Engineer: What is the target?

Analyst: A bacterial protein containing a PadR transcription regulator N-terminal domain; the sequence may be just one domain of it. The site is largely helical, with an adjoining loop.

Engineer: Here is the target sequence: MKSITRQEEQILLAIHNLGDEAYLITVREKIKDFTGKYFSVGTIYAPLNRLDKLGYLETYYGDANAIRGGKAKKFYRITKQGYDALAEIKEQHDMMWQGLAIPKI

And the starting nanobody: QVQLQESGGGLVQAGGSLRLSCATSTHLFDLMVHAWFRQAPGKEREFVAVLGSGTDKADYANSVKNRFTISRDNAKNTVYLQMNSLKPEDTAVYYCAARYGNYLRYDEEYYDNWGQGTQVTVSS

Computed backbone of the complex, before any changes:
Amino acid sequence: MKSITRQEEQILLAIHNLGDEAYLITVREKIKDFTGKYFSVGTIYAPLNRLDKLGYLETYYGDANAIRGGKAKKFYRITKQGYDALAEIKEQHDMMWQGLAIPKI
Amino acid sequence: QVQLQESGGGLVQAGGSLRLSCATSTHLFDLMVHAWFRQAPGKEREFVAVLGSGTDKADYANSVKNRFTISRDNAKNTVYLQMNSLKPEDTAVYYCAARYGNYLRYDEEYYDNWGQGTQVTVSS
């Protein structure tokens, strides 16, 4: 299982939360909702392409009739391998935080 | 590797109630869709109920609507099936099934994680 970056984790979680509505624009908006920061077009394609190449995403095209006057959109769905990668990250995160006491302020 | 363990089955008289539990081992419980299926002797396995990931959205087979309720306890990583007003035709082995995703799915082929099943017997 190849390690993924924090940006790639954010992309996967955004795609999960979007369900069948995950395409470039909605993924960027969802990440902004999560983090307060916006991926530019020039910065999102590399992590998306790497996730796809690793087999953590699959792509499909929407029905053109669902998008009036527009081209069919490229949609994303997380694969089983993508969820396995997320689970590994969550496990590692939980281990790193295990037993930490958060001081009162 | 996700593991599912059902419990709570048993013998009950018609009109009675049982609650089934499905303990789920995963670090991503909130990202799983869970469903219950059942198989009566000599019959094909059939859909009973489904619960969406991270939501309270649920749906049911027509034969169990208003009698069965699917729910979750995120603190215990456990999904429940509350079965009320039980009938002899509810007698079956009940299976918990799960997969990472966020859609309600009714087809058993969607699910790639299954428990071993728990027997429910409703006497007349």

How does it sit?

Analyst: In CDR1, H27, L28 and L31 meet the target between them at H16, Y83, L86, A87, K90 and E91. In CDR3, Y100 touches target Y83, while N102 and Y103 reach target H16, G19 and D20. Numbering is sequential along each chain. No binder here has been made or assayed, so all structures and outcomes are predictions. Each step changes the nanobody and is compared with the reference, the best design so far.

Engineer: The first step combines L31F, H34F and Y100L. What happens?

Analyst: The result is more likely to bind, by the model, and becomes the reference. F31 keeps leucine's contacts with target H16 and Y83 and adds L86 and A87, so the larger ring plausibly fills a nonpolar patch. L100 keeps target Y83 and adds K80. Position 34 has no stable contact either way. Elsewhere, binder Y103 gains a hydrogen bond to target Y60, while H27 and L28 give up some packing. No single change can take the credit.

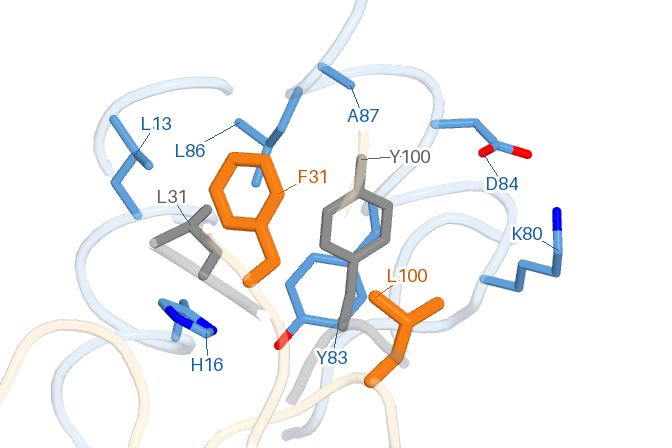
L31F and Y100L near target H16, K80, Y83, L86 and A87, with old side chains gray, new ones orange and target residues blue. Only one of the repeated predictions is pictured each time, with dashes for its possible hydrogen bonds; the description keeps to bonds found in a majority of the models.

Engineer: What about D30I, in CDR1?

Analyst: Predicted binding becomes more likely, and I30 is carried forward. The aspartate only grazed target H16 and K90, whereas isoleucine rests against K90. Lysine has a long hydrocarbon stem beneath its charge, which may be why a nonpolar neighbor suits it.

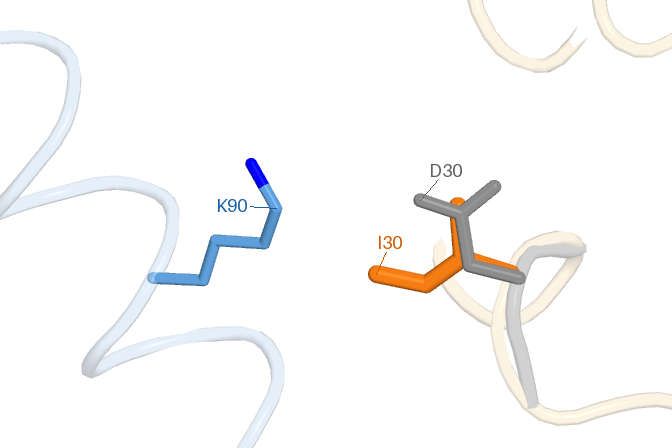
D30I beside target K90.

Engineer: And Y103R with L104N, in CDR3?

Analyst: That pair is far less likely to bind, by the model, so the reference stands. Y103 lay against target G19 and D20 and hydrogen-bonded to Y60. Arginine trades all that for a salt bridge with target E21, apparently a poor exchange. Neither residue at 104 holds a contact.

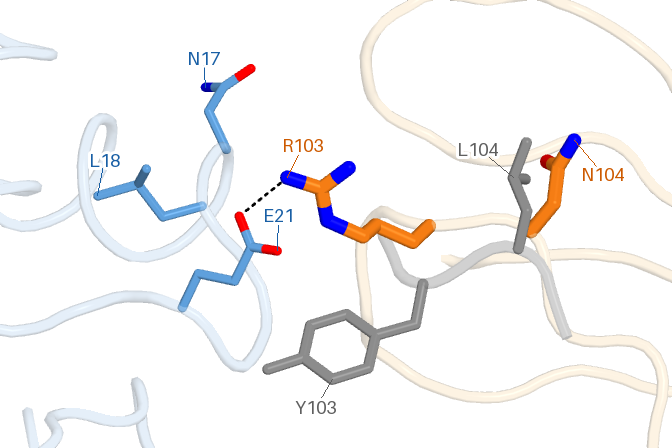
Y103R and L104N near target N17, L18 and E21, with the old binder laid onto the new pose.

Engineer: How does Y103R do alone?

Analyst: It is about as likely to bind, by the model, and is not adopted. Arginine loses target G19 and Y60 but lies against D20 and forms a salt bridge with it. It also comes close to the positive target R77, which may offset the gain. The comparison implicates L104N in the previous drop, at least in this pairing.

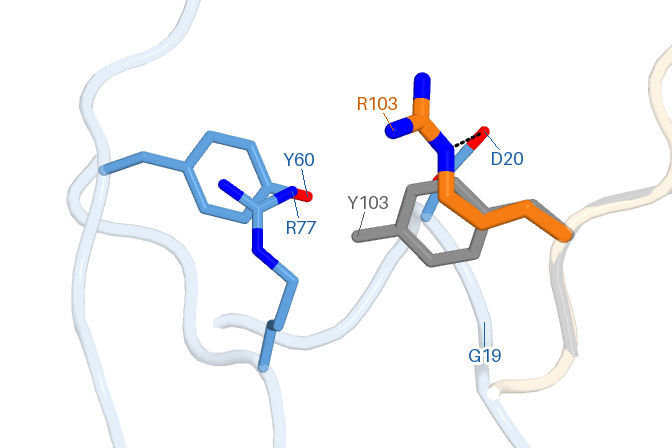
Y103R among target G19, D20, Y60 and R77.

Engineer: Suppose Y103R comes with G101T.

Analyst: The model makes binding less likely, and both are dropped. Threonine only brushes target H16 and Y83, as glycine did. R103 keeps just its packing against target D20, whose salt bridge is now with binder R105. Since Y103R alone is neutral, suspicion falls on threonine, which may constrain the loop.

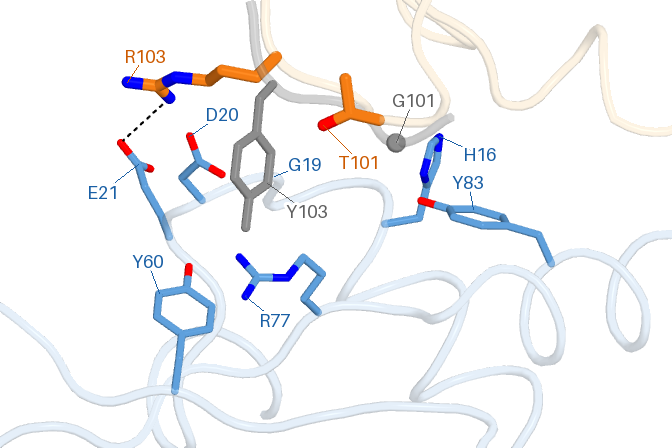
Y103R and G101T near target H16, D20, R77 and Y83.

Engineer: What does G101V do by itself?

Analyst: This variant is also less likely to bind in the prediction, so G101 stays. Valine reaches target R77, and binder R105 again pairs with target D20. Those added contacts don't explain a loss. Glycine allows backbone angles that branched residues resist, and CDR3 may need that freedom.

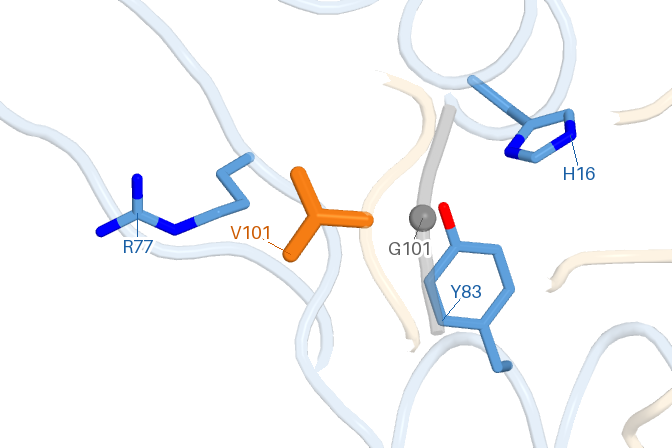
G101V near target H16, R77 and Y83.

Engineer: Take F31M together with L100Y.

Analyst: Binding is much less likely, by the model, and the reference holds. F31 and L100 both leaned on target Y83, but the variant has no reliable placement from which to read new contacts. Flexible methionine may replace a flat ring poorly, though the return to tyrosine could contribute too.

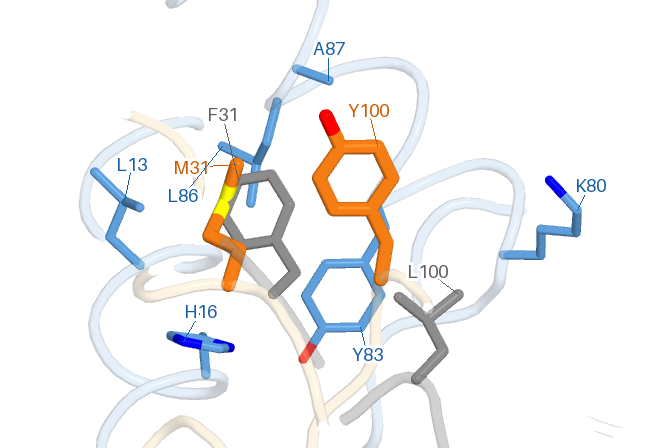
F31M and L100Y with target H16, K80, Y83, L86 and A87.

Engineer: How about F31L with S53F, which is in CDR2?

Analyst: The predicted chance of binding falls sharply, so neither is kept. Leucine retains target H16 and L86 but loses Y83 and A87. F53 presses against target H16 and N17, replacing serine's hydrogen bond to H16. The nanobody shifts: binder H27 loses its hydrogen bond to target D84, L28 leaves target Y83, and L100 leaves target K80. New CDR1 contacts, including two backbone hydrogen bonds, evidently don't compensate.

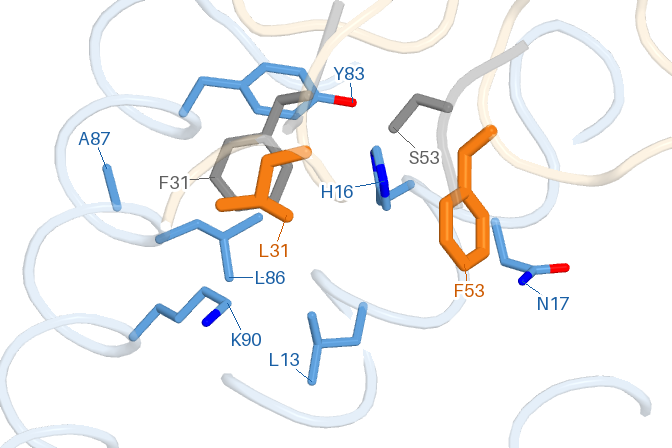
F31L and S53F near target H16, N17, Y83, L86 and A87.

Engineer: What if Y103R and L104N are joined by Y110A?

Analyst: By the model, the trio is less likely to bind than the reference and is set aside. R103 packs and pairs with target D20, losing G19 and Y60, while binder N102 gains a hydrogen bond to the backbone of target N17. Positions 104 and 110 have no lasting contact before or after, so it is unclear why the drop is milder than without Y110A.

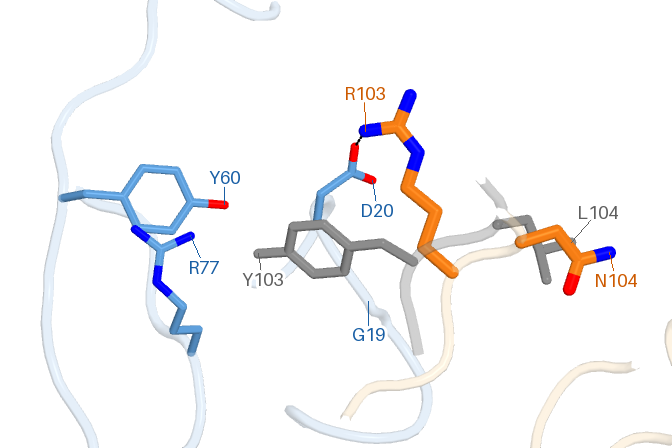
Y103R and L104N near target G19, D20, Y60 and R77.

Engineer: Now I30V, F31P and G101S together?

Analyst: They leave the design far less likely to bind, by the model, and are discarded. No dependable pose emerges. Valine shortens the side chain that met target K90, proline removes the aromatic ring and restricts the backbone, and serine replaces the flexible glycine. Any of these might contribute.

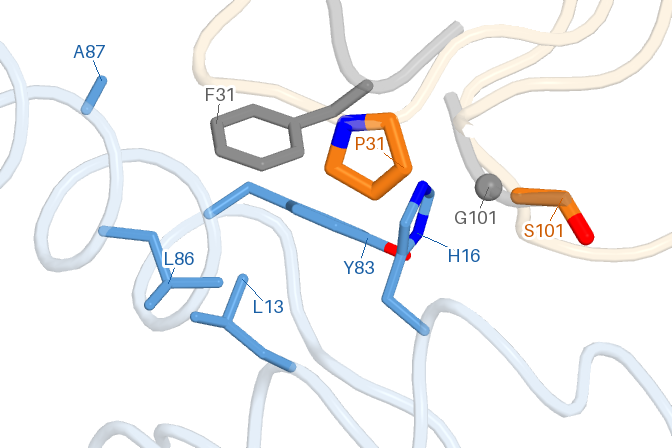
F31P and G101S near target H16, Y83, L86 and A87, with the variant laid onto the earlier design's pose.

Engineer: And I30K, F31V and G101S?

Analyst: Again the model rates binding far less likely, with the reference unchanged. The pose is too uncertain to give contacts. Lysine could be repelled by target K90, and valine is probably too short to span F31's patch, but the causes can't be separated.

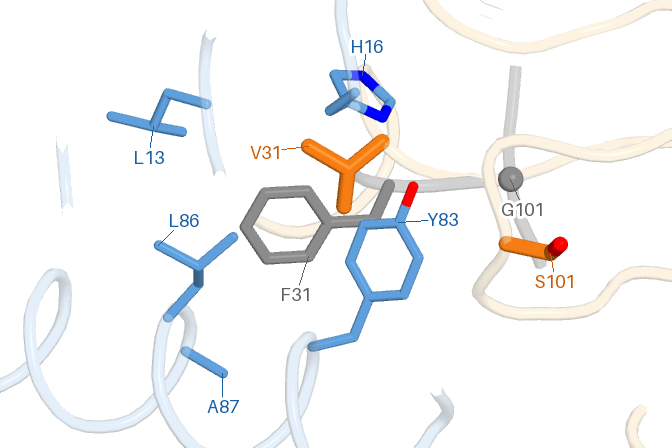
F31V and G101S with target H16, Y83, L86 and A87.

Engineer: What comes of L100Q and Y103S?

Analyst: A design less likely to bind, by the model, which is not retained. Glutamine keeps target Y83 but loses K80. Serine hydrogen-bonds to the side chain and backbone of target D20, giving up tyrosine's packing and its bond to Y60. Binder R105 also pairs with target D20. These polar gains seem not to repay the lost packing.

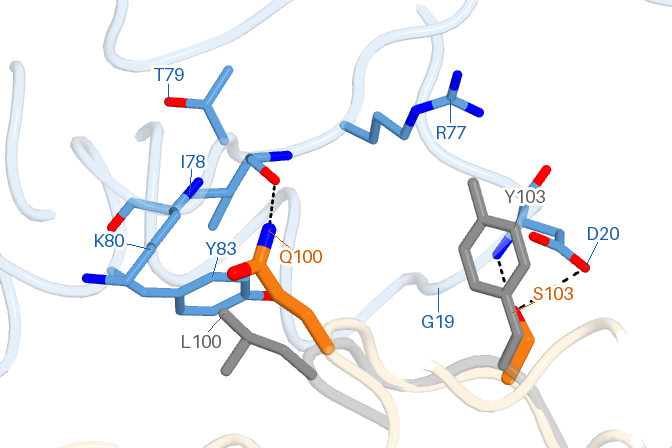
Y103S and L100Q near target G19, D20, K80 and Y83.

Engineer: Consider F31L with G52N, in CDR2.

Analyst: Predicted binding is much less likely, and the reference stays. Leucine again holds target H16 and L86 without Y83 or A87. Position 52 has no steady contact as either residue, yet neighboring S53 loses its hydrogen bond to target H16. Binder H27 and L28 move from target D84 and Y83 toward K90, E91 and A87. The resemblance to the earlier F31L step suggests that the ring helps seat CDR1.

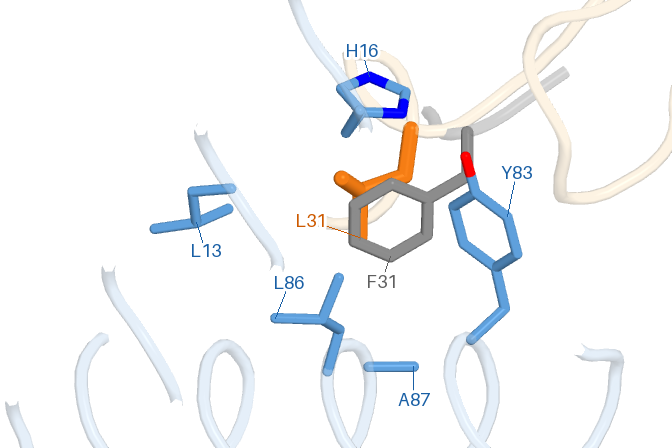
F31L among target L13, H16, Y83, L86 and A87.

Engineer: What about G54V in CDR2 and R99I in CDR3?

Analyst: With these the nanobody is more likely to bind, by the model, and it becomes the reference. Valine adds packing against target N17, where glycine had no stable contact. Position 99 has none before or after, so any effect there is probably indirect. Binder N102 gains a hydrogen bond to the backbone of target N17, and R105 a salt bridge with target D20, while Y103 loses its bond to target Y60. Both new bonds also appear in rejected variants, so they can't be the whole explanation.

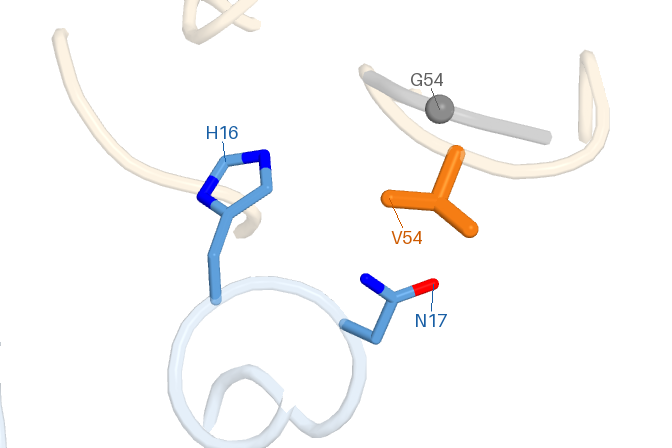
G54V beside target H16 and N17.

Engineer: From there, F31L with N102Y?

Analyst: The modelled likelihood of binding drops steeply, and both are rejected. N102 lay against target H16 and hydrogen-bonded to the backbone of H16 and N17. Bulky tyrosine probably can't reproduce that fit, and F31's ring is gone too. No trustworthy pose remains to check this.

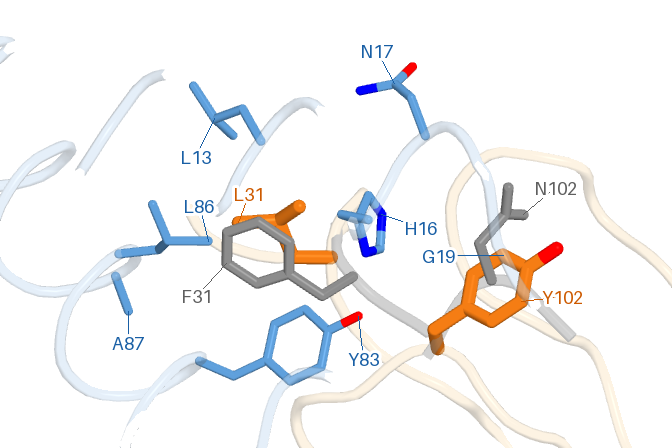
N102Y and F31L with target H16, N17, Y83 and L86.

Engineer: And F31M with N102Y?

Analyst: This too is far less likely to bind, by the model, so F31 and N102 remain. The placement is again unresolved. Methionine does no evident good in place of leucine, perhaps because both variants disturb two contacts with target H16 at once.

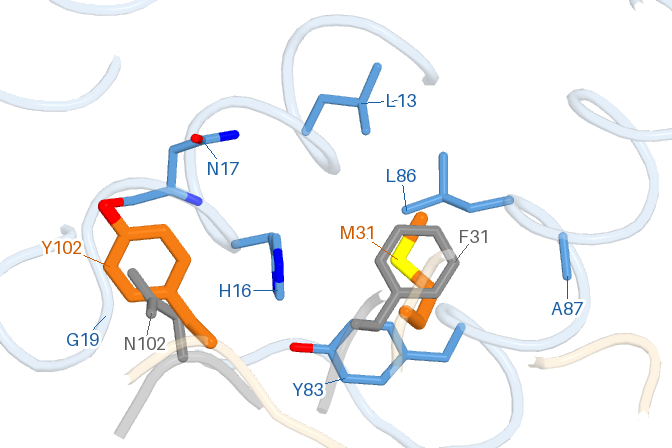
N102Y and F31M with target H16, N17, Y83 and L86.

Engineer: How do V33T in CDR1 and S53A fare?

Analyst: The predicted chance of binding is essentially unchanged, and the reference is kept. Position 33 has no regular contact either way. Alanine loses serine's hydrogen bond and only skims target H16, while binder V54 picks up packing there. That bond therefore looks replaceable.

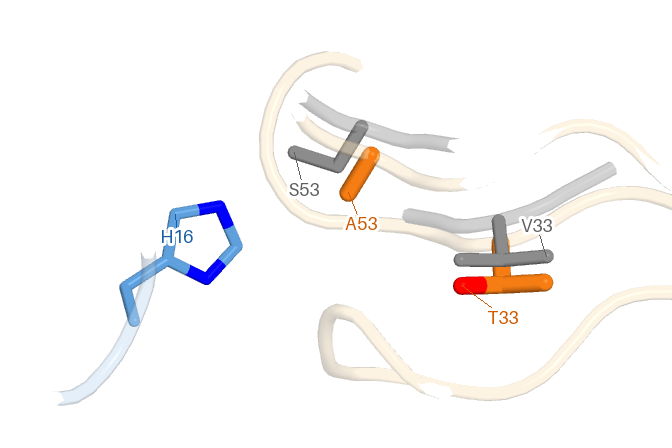
S53A and V33T, with target H16.

Engineer: Which design is best overall?

Analyst: The one carrying D30I, L31F, H34F, G54V, R99I and Y100L. By the model, it is far more likely to bind than the start, and its interface is predicted with confidence.

Its sequence is: QVQLQESGGGLVQAGGSLRLSCATSTHLFIFMVFAWFRQAPGKEREFVAVLGSVTDKADYANSVKNRFTISRDNAKNTVYLQMNSLKPEDTAVYYCAAILGNYLRYDEEYYDNWGQGTQVTVSS

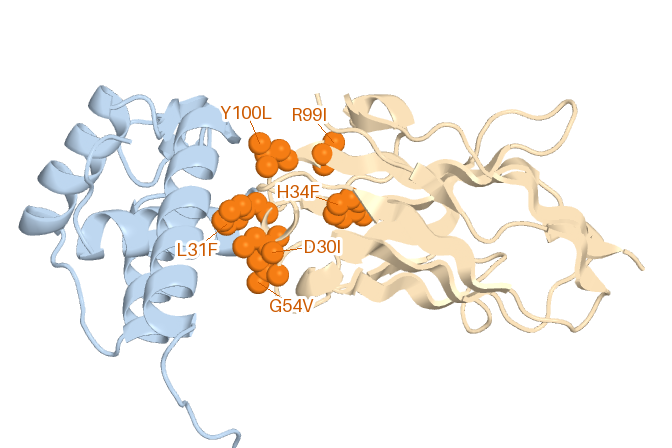
The whole final complex, with the target pale blue, the binder pale orange and side chains that differ from the start as orange spheres.

Engineer: So what does this target want from a binder?

Analyst: The predictions favor nonpolar packing on its helices: phenylalanine at binder 31 across target H16, Y83, L86 and A87, leucines at 28 and 100 against target K80 and Y83, isoleucine at 30 against target K90, and valine at 54 against target N17. Around these, compact, polar N102 bonds to the backbone of target H16 and N17, H27 bonds to target D84, and R105 pairs with target D20. Tyrosine at 103 covers target G19, D20 and R77, though arginine alone was tolerated there, and a small residue suits 53.

The predictions argue against branched side chains at binder 101, where glycine does best, and against trading packing for polar contacts at 100 and 103 together. Above all they favor keeping F31: every variant that replaced it was far less likely to bind, by the model, although each carried other changes too.